The starting design was a 65-residue minibinder, modelled against a CULT domain-containing protein from Myxococcota. None of the binders described here was made or assayed, so every structure and every effect on binding is a computed prediction.

Target sequence: MLLDRERDRRSAPATIDKTADDEGEHSLVCIVCEHRISDTSHRIEMAGAHEHTFVNPNGIVHHIGCFNAAPGCGYVGDTETAFSWFPGWTWQVAVCGKCRALVGWIFRNAGEQFHGLILAALRET

Starting binder sequence: MSEYDEAFLEQFRQEIIDMLKMRIASGQDAEKSKELLAKFRSASPKEKVRMIKHFFFGAGNEENQ

Structure prediction before any mutation:
Amino acid sequence: MLLDRERDRRSAPATIDKTADDEGEHSLVCIVCEHRISDTSHRIEMAGAHEHTFVNPNGIVHHIGCFNAAPGCGYVGDTETAFSWFPGWTWQVAVCGKCRALVGWIFRNAGEQFHGLILAALRET
Amino acid sequence: MSEYDEAFLEQFRQEIIDMLKMRIASGQDAEKSKELLAKFRSASPKEKVRMIKHFFFGAGNEENQ
């Protein structure tokens, strides 16, 4: 009964990775040009989960993972407050910094940030 | 406009036009889609980027999901 609330309260980037079987950090690269976008050490949970499936107001479906850093991104347009999937967080479109293929969004709140990356746009290497 | 904005516009300009034309032809949200298509065609490049961003990549909650 209380596990869901405790799980939600403890959804900050806590890992349960097995250290003995963890081969270390794996790169997450742009599926189009293999530019390094992020890596598995940056995976976090936001709003109780790492992975989210959202439908935007125009019916477009996006499946994302949450990351605390994605240094390989460039950004498109202005920062937007409307229609944020994460209430209180502004958003801006993120693209591969090299080939400019869409890779997701950056979300910002009061000096904090994380990325929602479209998992189908990345390949783990 | 940045290089990222220009590449984004180049990549998606025709895609939003095609999608709106399909909605008009199918009758789904046709009046709204006609208005949006006309607005898109007359918009500045910066406003076109904004319109594409919100249409395909608006990162918002849906109310009638």

The binder sat on the target through two main segments. Its first helix lay beside the target's Gly74 to Gly77 and Val95 to Arg100. The end of its third helix and the following loop, Lys53 to Gly60, ran past the target's Asn56, Asn58 and Glu80 to an aromatic surface formed by Trp85, Trp91, Trp105 and Phe107.

The first trial changed the binder's alanine 59 to proline, and the predicted effect was strongly negative. Ala59, in the loop, had nestled against that aromatic surface and shared a backbone hydrogen bond with the target's Trp85. The variant could not be placed on the target with confidence. Proline lacks an amide hydrogen and restricts the backbone, but without a reliable model the cause remained open. The starting sequence stayed as the working design, the best so far and the basis for the next swap.

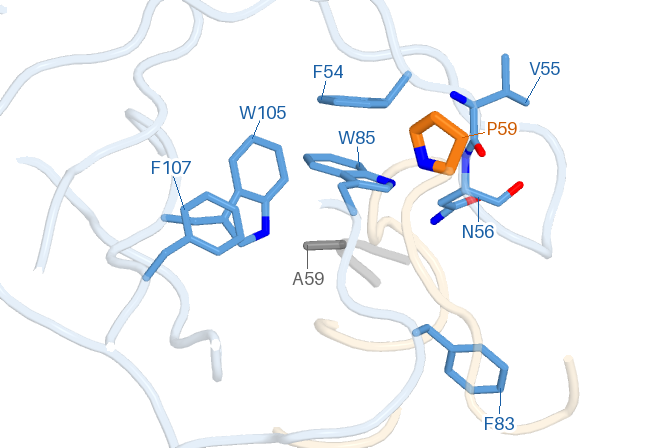
Alanine 59 to proline, laid onto the earlier design's pose near target Trp85, Trp105 and Phe107, with the old side chain gray, the new one orange and target residues blue. Each close-up shows one of several predicted models, with close polar atoms joined by dashes; the discussion ignores those that don't recur across predictions.

In trial 2, aspartate 5 to glutamate, in the first helix, was disfavored by the calculation. Asp5 had formed a hydrogen bond to the backbone of the target's Gly77, whereas Glu5 only grazed Val76 and Gly77. The binder's His54 also lost its packing against target Trp91. Since the charge was unchanged, the extra methylene probably carried the carboxylate past its partner.

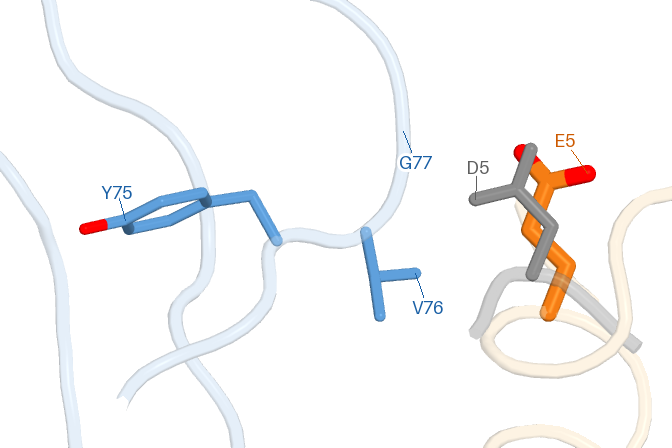
Aspartate 5 to glutamate, with target Tyr75, Val76 and Gly77.

Trial 3 took phenylalanine 56 to tyrosine, a swap expected to hurt badly. Phe56, at the end of the third helix, had rested on the target's Ile60 while its backbone hydrogen-bonded to target Asn56 and His62. Adding a hydroxyl left no dependable model of the complex, which suggested that the site had little tolerance for a longer, more polar ring.

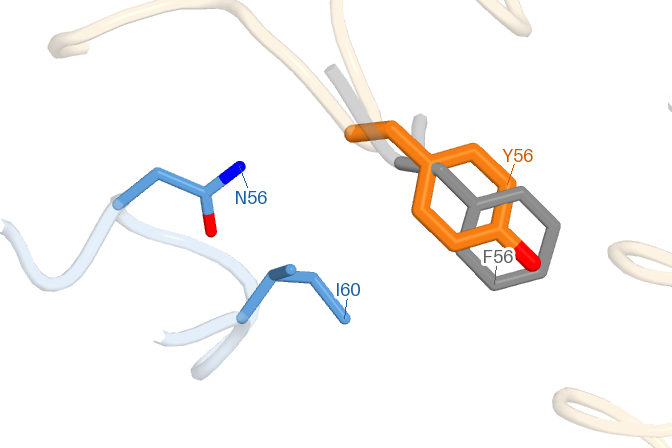
Phenylalanine 56 to tyrosine, with target Asn56 and Ile60.

Phenylalanine 12 to tyrosine, in trial 4, was favored by the calculation. Phe12, in the first helix, had made no consistent contact with the target, and Tyr12 merely brushed the target's Leu102. So faint a contact did not explain the gain, although an effect on the seating of the helix was possible. Tyr12 was carried forward in the working design.

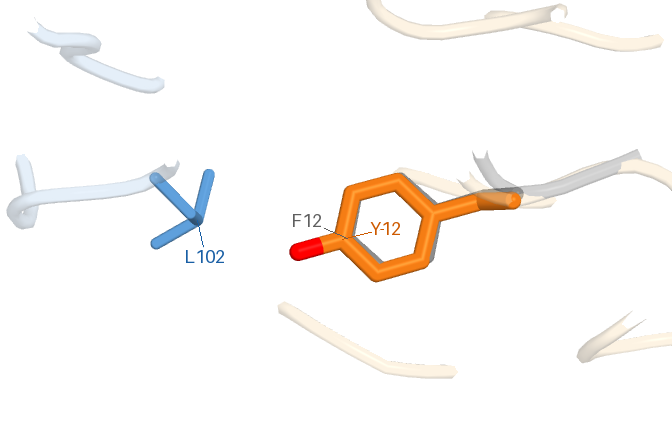
Phenylalanine 12 to tyrosine, with target Leu102.

For phenylalanine 55 to tyrosine, in trial 5, the predicted effect was negative. Phe55, in the third helix, had leaned on the target's Asn58 and made a backbone hydrogen bond to target Asn56. Tyr55 kept both and also bonded through its backbone to Asn58. The contacts therefore gave no reason for the setback, and the swap was dropped.

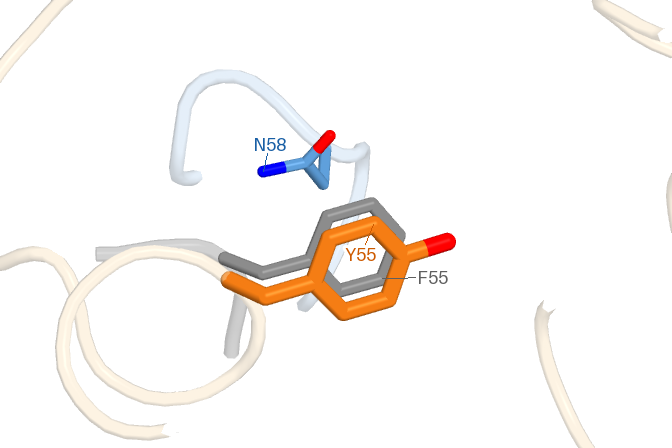
Phenylalanine 55 to tyrosine, with target Asn58.

Trial 6 changed glutamate 62 to asparagine, which was predicted to be harmless. Glu62, in the binder's terminal loop, had lain against the target's Pro57, and the shorter, neutral asparagine scarcely reached it. Neither the charge nor this peripheral contact appeared to count for much. With nothing gained, the working design kept Glu62.

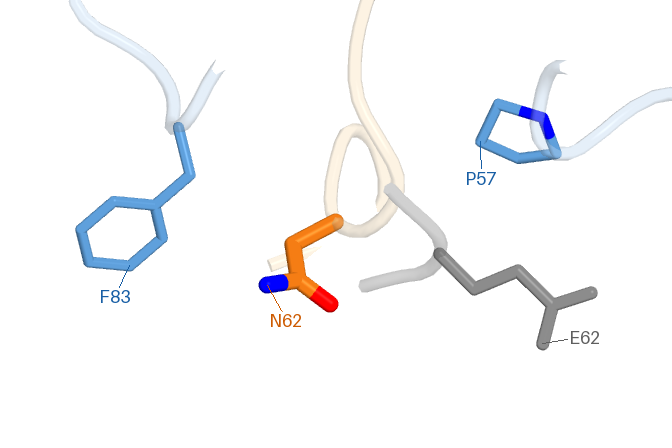
Glutamate 62 to asparagine, with target Pro57 and Phe83.

In trial 7, phenylalanine 56 to glutamine was heavily disfavored. As with tyrosine, no trustworthy binding arrangement emerged. A flexible, polar amide is a poor substitute for a phenyl ring against the target's Ile60, and losing that support may also have unsettled the backbone bonds to target Asn56 and His62.

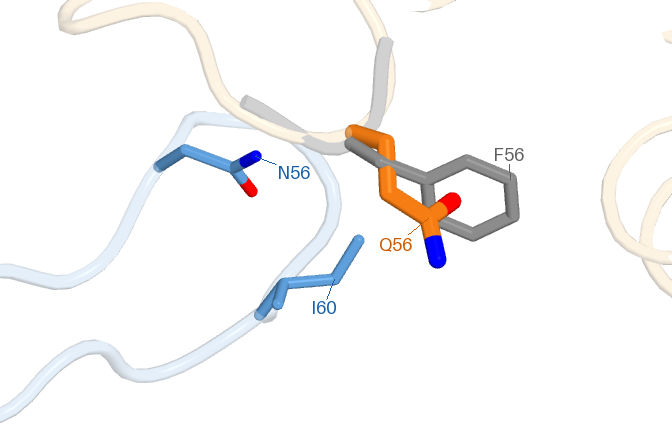
Phenylalanine 56 to glutamine, with target Asn56 and Ile60.

Tyrosine 4 to leucine, the swap in trial 8, was predicted to be very harmful. Tyr4, near the start of the first helix, had packed against the target's Gly74, Val95, Gly97 and Arg100 and hydrogen-bonded to the backbone of Gly97. Leu4 still met Gly74, Val95 and Arg100 but lost Gly97 entirely. Hydrophobic bulk alone was apparently insufficient here, where tyrosine offered a flat ring, a longer reach and a polar tip.

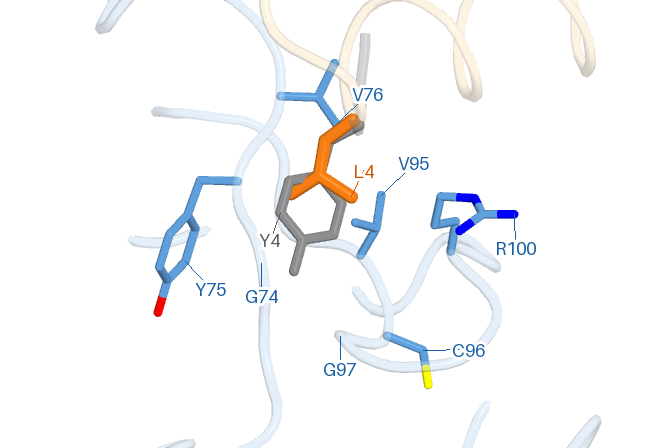
Tyrosine 4 to leucine, with target Gly74, Val95, Gly97 and Arg100.

Trial 9 changed the neighboring glutamate 3 to tyrosine, and this was expected to hurt. Glu3 had packed against the target's Arg100 and formed a salt bridge with it. Tyr3 retained the packing and made a hydrogen bond instead. The likely cost was the negative charge, which a neutral hydroxyl could not supply to the positively charged arginine.

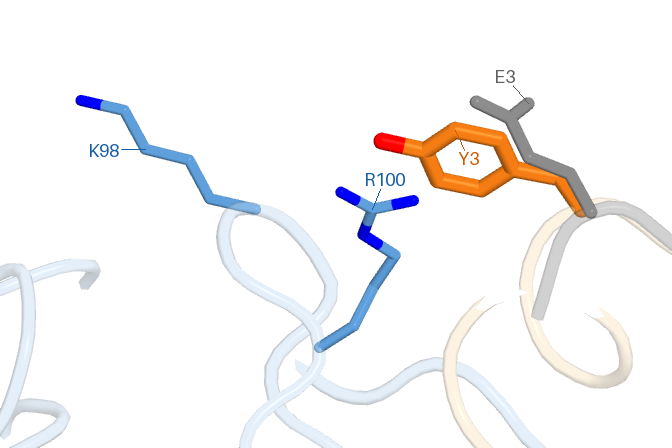
Glutamate 3 to tyrosine, with target Lys98 and Arg100.

With lysine 53 to histidine, in trial 10, the predicted effect was large and negative. Lys53, in the third helix, had used both parts of its side chain, packing along the target's Glu80, Trp91 and Val93 while forming a salt bridge with Glu80 and a hydrogen bond to the backbone of Asp78. His53, shorter and mostly uncharged, rested only on target Val76.

The losses extended to the first helix, where the binder's Glu3 gave up its salt bridge with target Arg100 and Tyr4 came away from target Gly74 and Val95. The lysine thus seemed to help position the binder as a whole.

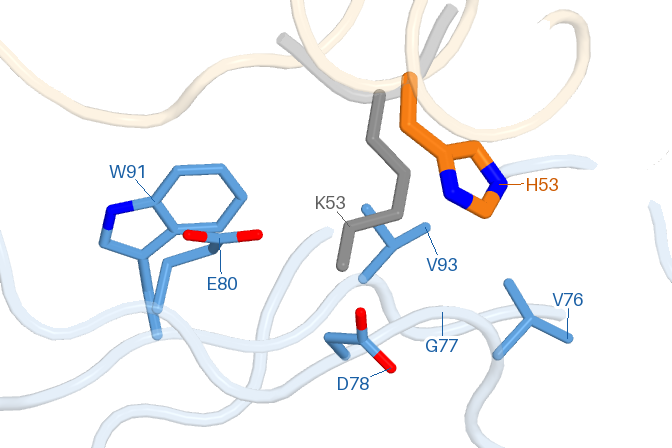
Lysine 53 to histidine, with target Val76, Asp78, Glu80, Trp91 and Val93.

In trial 11, tyrosine 12 to asparagine was disfavored by the calculation. The light touch on the target's Leu102 disappeared, and a new hydrogen bond from the binder's Gln11 to the backbone of target Cys99 did not compensate. Tyrosine had now outperformed both a nonpolar ring and a small polar side chain, so it may have contributed size and polarity together, though the contacts could not establish this.

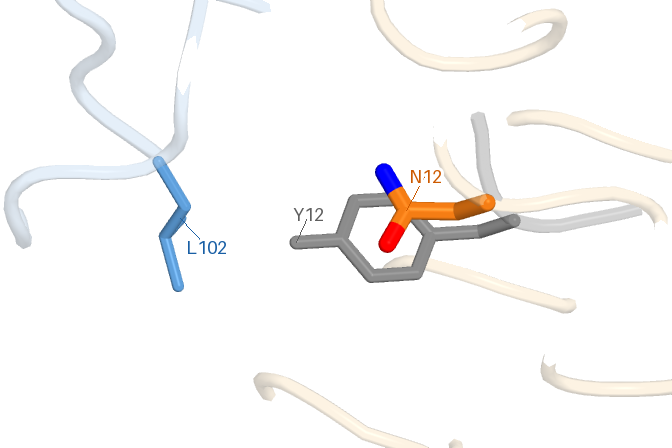
Tyrosine 12 to asparagine, with target Leu102.

Trial 12 repeated alanine 59 to proline, now with Tyr12 present, and the predicted effect was neutral. Pro59 gave up alanine's backbone bond to the target's Trp85 and its packing on Trp105 and Phe107, settling against Phe83, Ser84, Trp85 and Trp91. Elsewhere, the binder's Arg23 gained a hydrogen bond to target Asn58, and its Lys46 a salt bridge with target Asp78.

These gains may have offset the losses. The contrast with the first trial showed that a swap's predicted effect could depend on the rest of the sequence, although the contacts did not reveal how Tyr12 made the difference. Ala59 was retained.

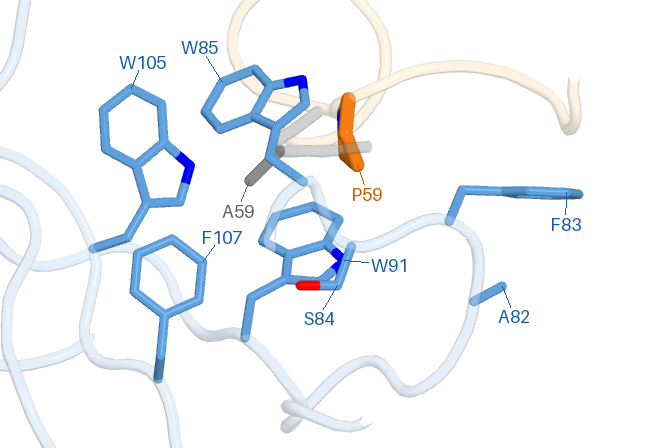
Alanine 59 to proline, with target Phe83, Ser84, Trp85, Trp91, Trp105 and Phe107.

Glutamate 3 to serine, in trial 13, was predicted to be harmful. Ser3 hydrogen-bonded to the target's Arg100 but provided neither the packing nor the salt bridge of glutamate. A large and a small hydroxyl-bearing residue had now both fallen short, which pointed to charge as the useful property at this position.

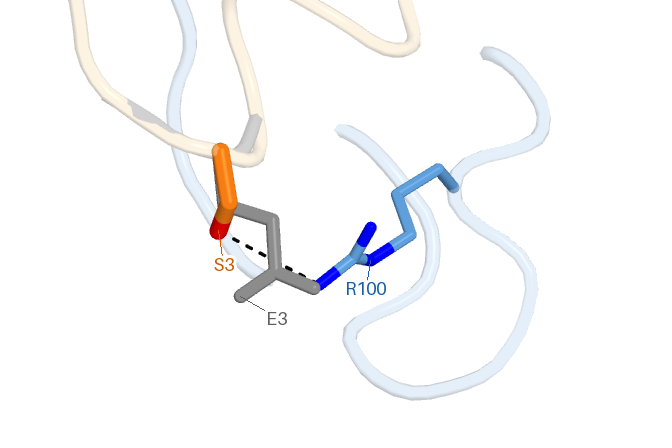
Glutamate 3 to serine, with target Arg100.

Trial 14, glutamate 62 to aspartate, was expected neither to help nor to hurt. Like asparagine, Asp62 made only glancing contact with the target's Pro57, against which glutamate had packed. Shortening the side chain seemed to matter little with or without the charge, and the working design was unchanged.

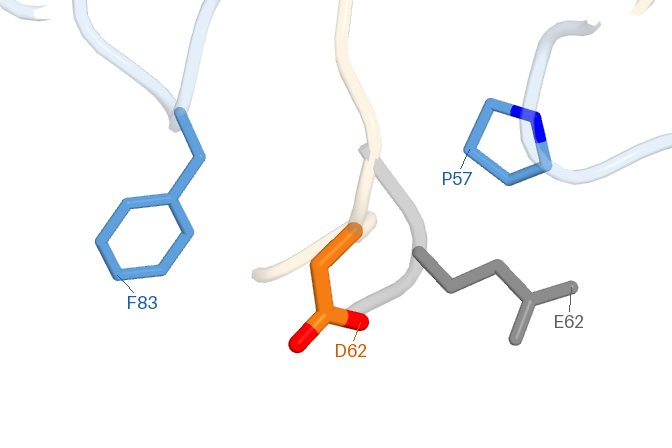
Glutamate 62 to aspartate, with target Pro57 and Phe83.

Trial 15 changed phenylalanine 57 to methionine, and the calculation disfavored it. Phe57, closing the third helix, had sat against the target's His62, Leu102 and Trp105, with a backbone hydrogen bond to Trp105. Met57 kept Leu102 and Trp105 as neighbors and reached Val93, but lost His62 and the hydrogen bond. A rigid ring probably filled this partly aromatic site, and held the backbone in place, better than a flexible chain.

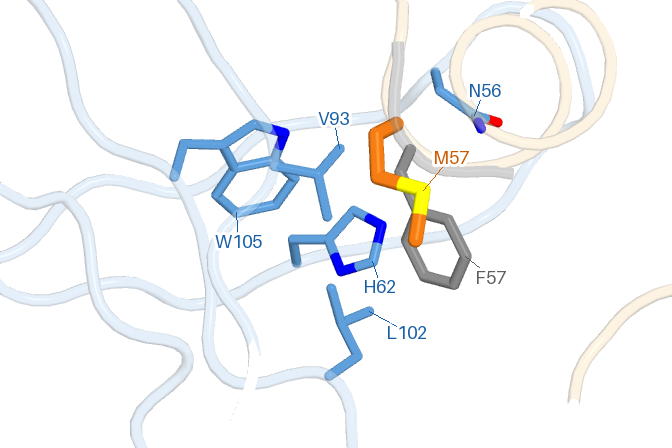
Phenylalanine 57 to methionine, with target His62, Val93, Leu102 and Trp105.

In trial 16, phenylalanine 56 to isoleucine was expected to hurt severely. Once again the complex could not be modelled with confidence, even though the replacement was hydrophobic. Together with the tyrosine and glutamine results, this suggested that the site beside the target's Ile60 called for the particular shape of an unsubstituted phenyl ring.

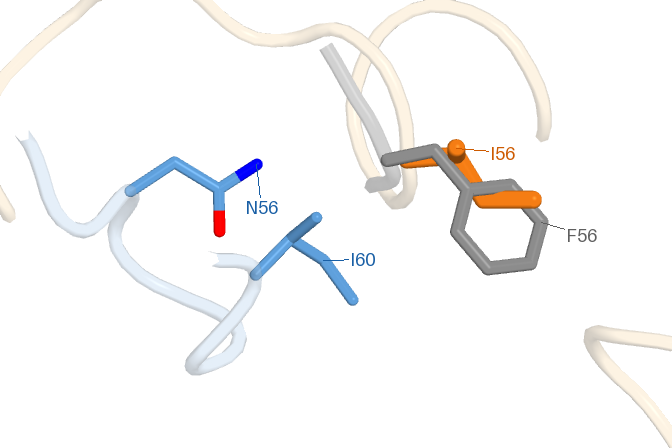
Phenylalanine 56 to isoleucine, with target Asn56 and Ile60.

For alanine 59 to methionine, in trial 17, the predicted effect was negative. Met59 still packed on the target's Trp85, Trp91, Trp105 and Phe107, made a backbone hydrogen bond to Trp85 and additionally touched Ser84. The binder's Gly58 also gained a backbone bond to target Asn56. No lost contact accounted for the result, but crowding was plausible, since the compact proline had been tolerated in the same working design.

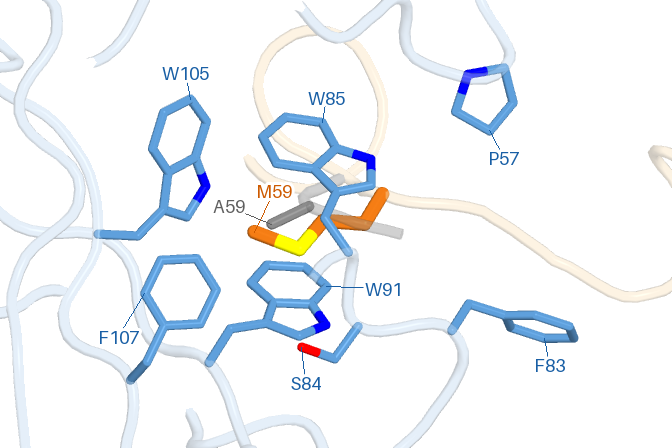
Alanine 59 to methionine, with target Ser84, Trp85, Trp91, Trp105 and Phe107.

Glutamine 11 to arginine, in trial 18, was predicted to be harmful. In the working design, Gln11 of the first helix hydrogen-bonded to the backbone of the target's Arg100, whereas Arg11 simply lay against Ala101. The swap probably suffered from exchanging a directed bond for modest packing, and perhaps from bringing a positive charge near the target's arginine.

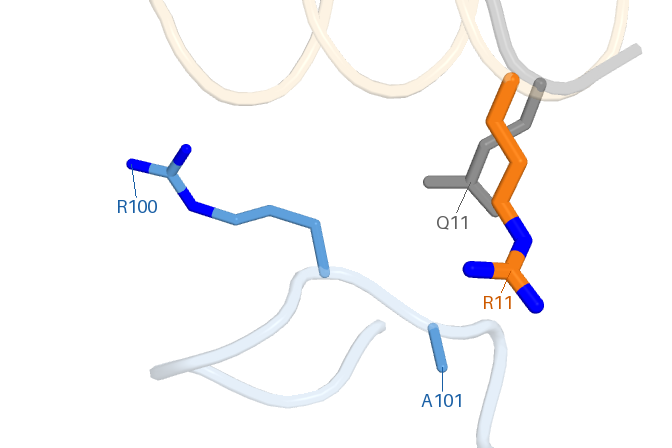
Glutamine 11 to arginine, with target Arg100 and Ala101.

Trial 19 changed glycine 58 to tyrosine, which was expected to help. Lacking a side chain, Gly58 in the loop had only skimmed the target's Asn56, Pro57, Trp85 and Trp91. Tyr58 packed against Pro57 and Trp91, whose rings are natural partners for an aromatic residue. The binder's His54 left Trp91 and gained a backbone hydrogen bond to target Asn58. The tyrosine appeared to occupy surface that had been underused, and it joined the working design.

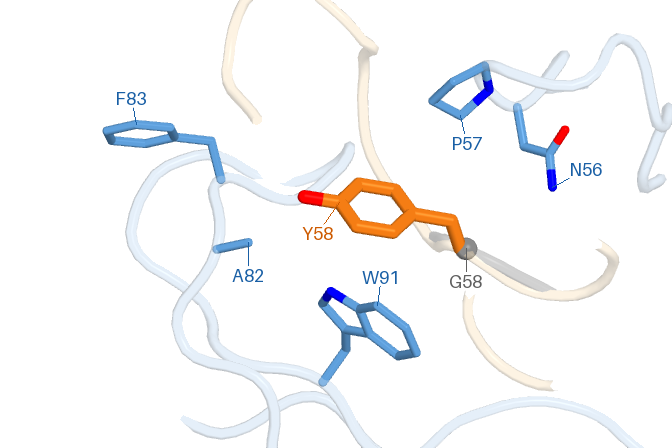
Glycine 58 to tyrosine, with target Asn56, Pro57, Phe83 and Trp91.

The best design overall thus carried two swaps, phenylalanine 12 to tyrosine and glycine 58 to tyrosine. The calculation favored it over the start by a wide margin, and its interface was predicted with confidence.

Final binder sequence: MSEYDEAFLEQYRQEIIDMLKMRIASGQDAEKSKELLAKFRSASPKEKVRMIKHFFFYAGNEENQ

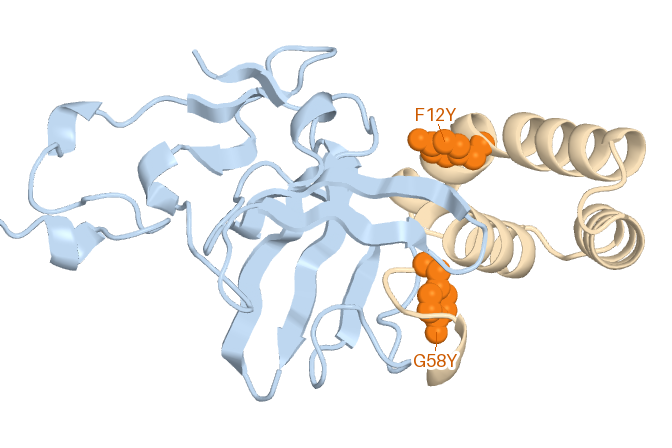
The whole final complex, with the target pale blue, the binder pale orange and the side chains that differ from the start shown as orange spheres.

For this target, the predictions favored an interface carried by binder positions 53 to 59 and the start of the first helix. The first of these segments called for a long, positive lysine at 53 to meet target Glu80, and phenylalanine at 55, at 56 against target Ile60, and at 57 among target His62, Leu102 and Trp105. Tyrosine suited 58, against target Pro57 and Trp91, while a compact residue suited 59 on the tryptophan-rich surface.

In the first helix, the preferences were a negative charge at 3 for target Arg100, tyrosine at 4 to reach target Gly97, and aspartate at 5 and glutamine at 11 to bond to the target's backbone. Tyrosine was also preferred at 12, for unclear reasons, and position 62 was indifferent to the swaps tried. The changes most to be avoided, by these predictions, were replacing the binder's Tyr4, Lys53 or Phe56, followed by neutralizing position 3, lengthening 5 or 59, adding a hydroxyl at 55, removing the ring at 12 or 57, and putting arginine at 11.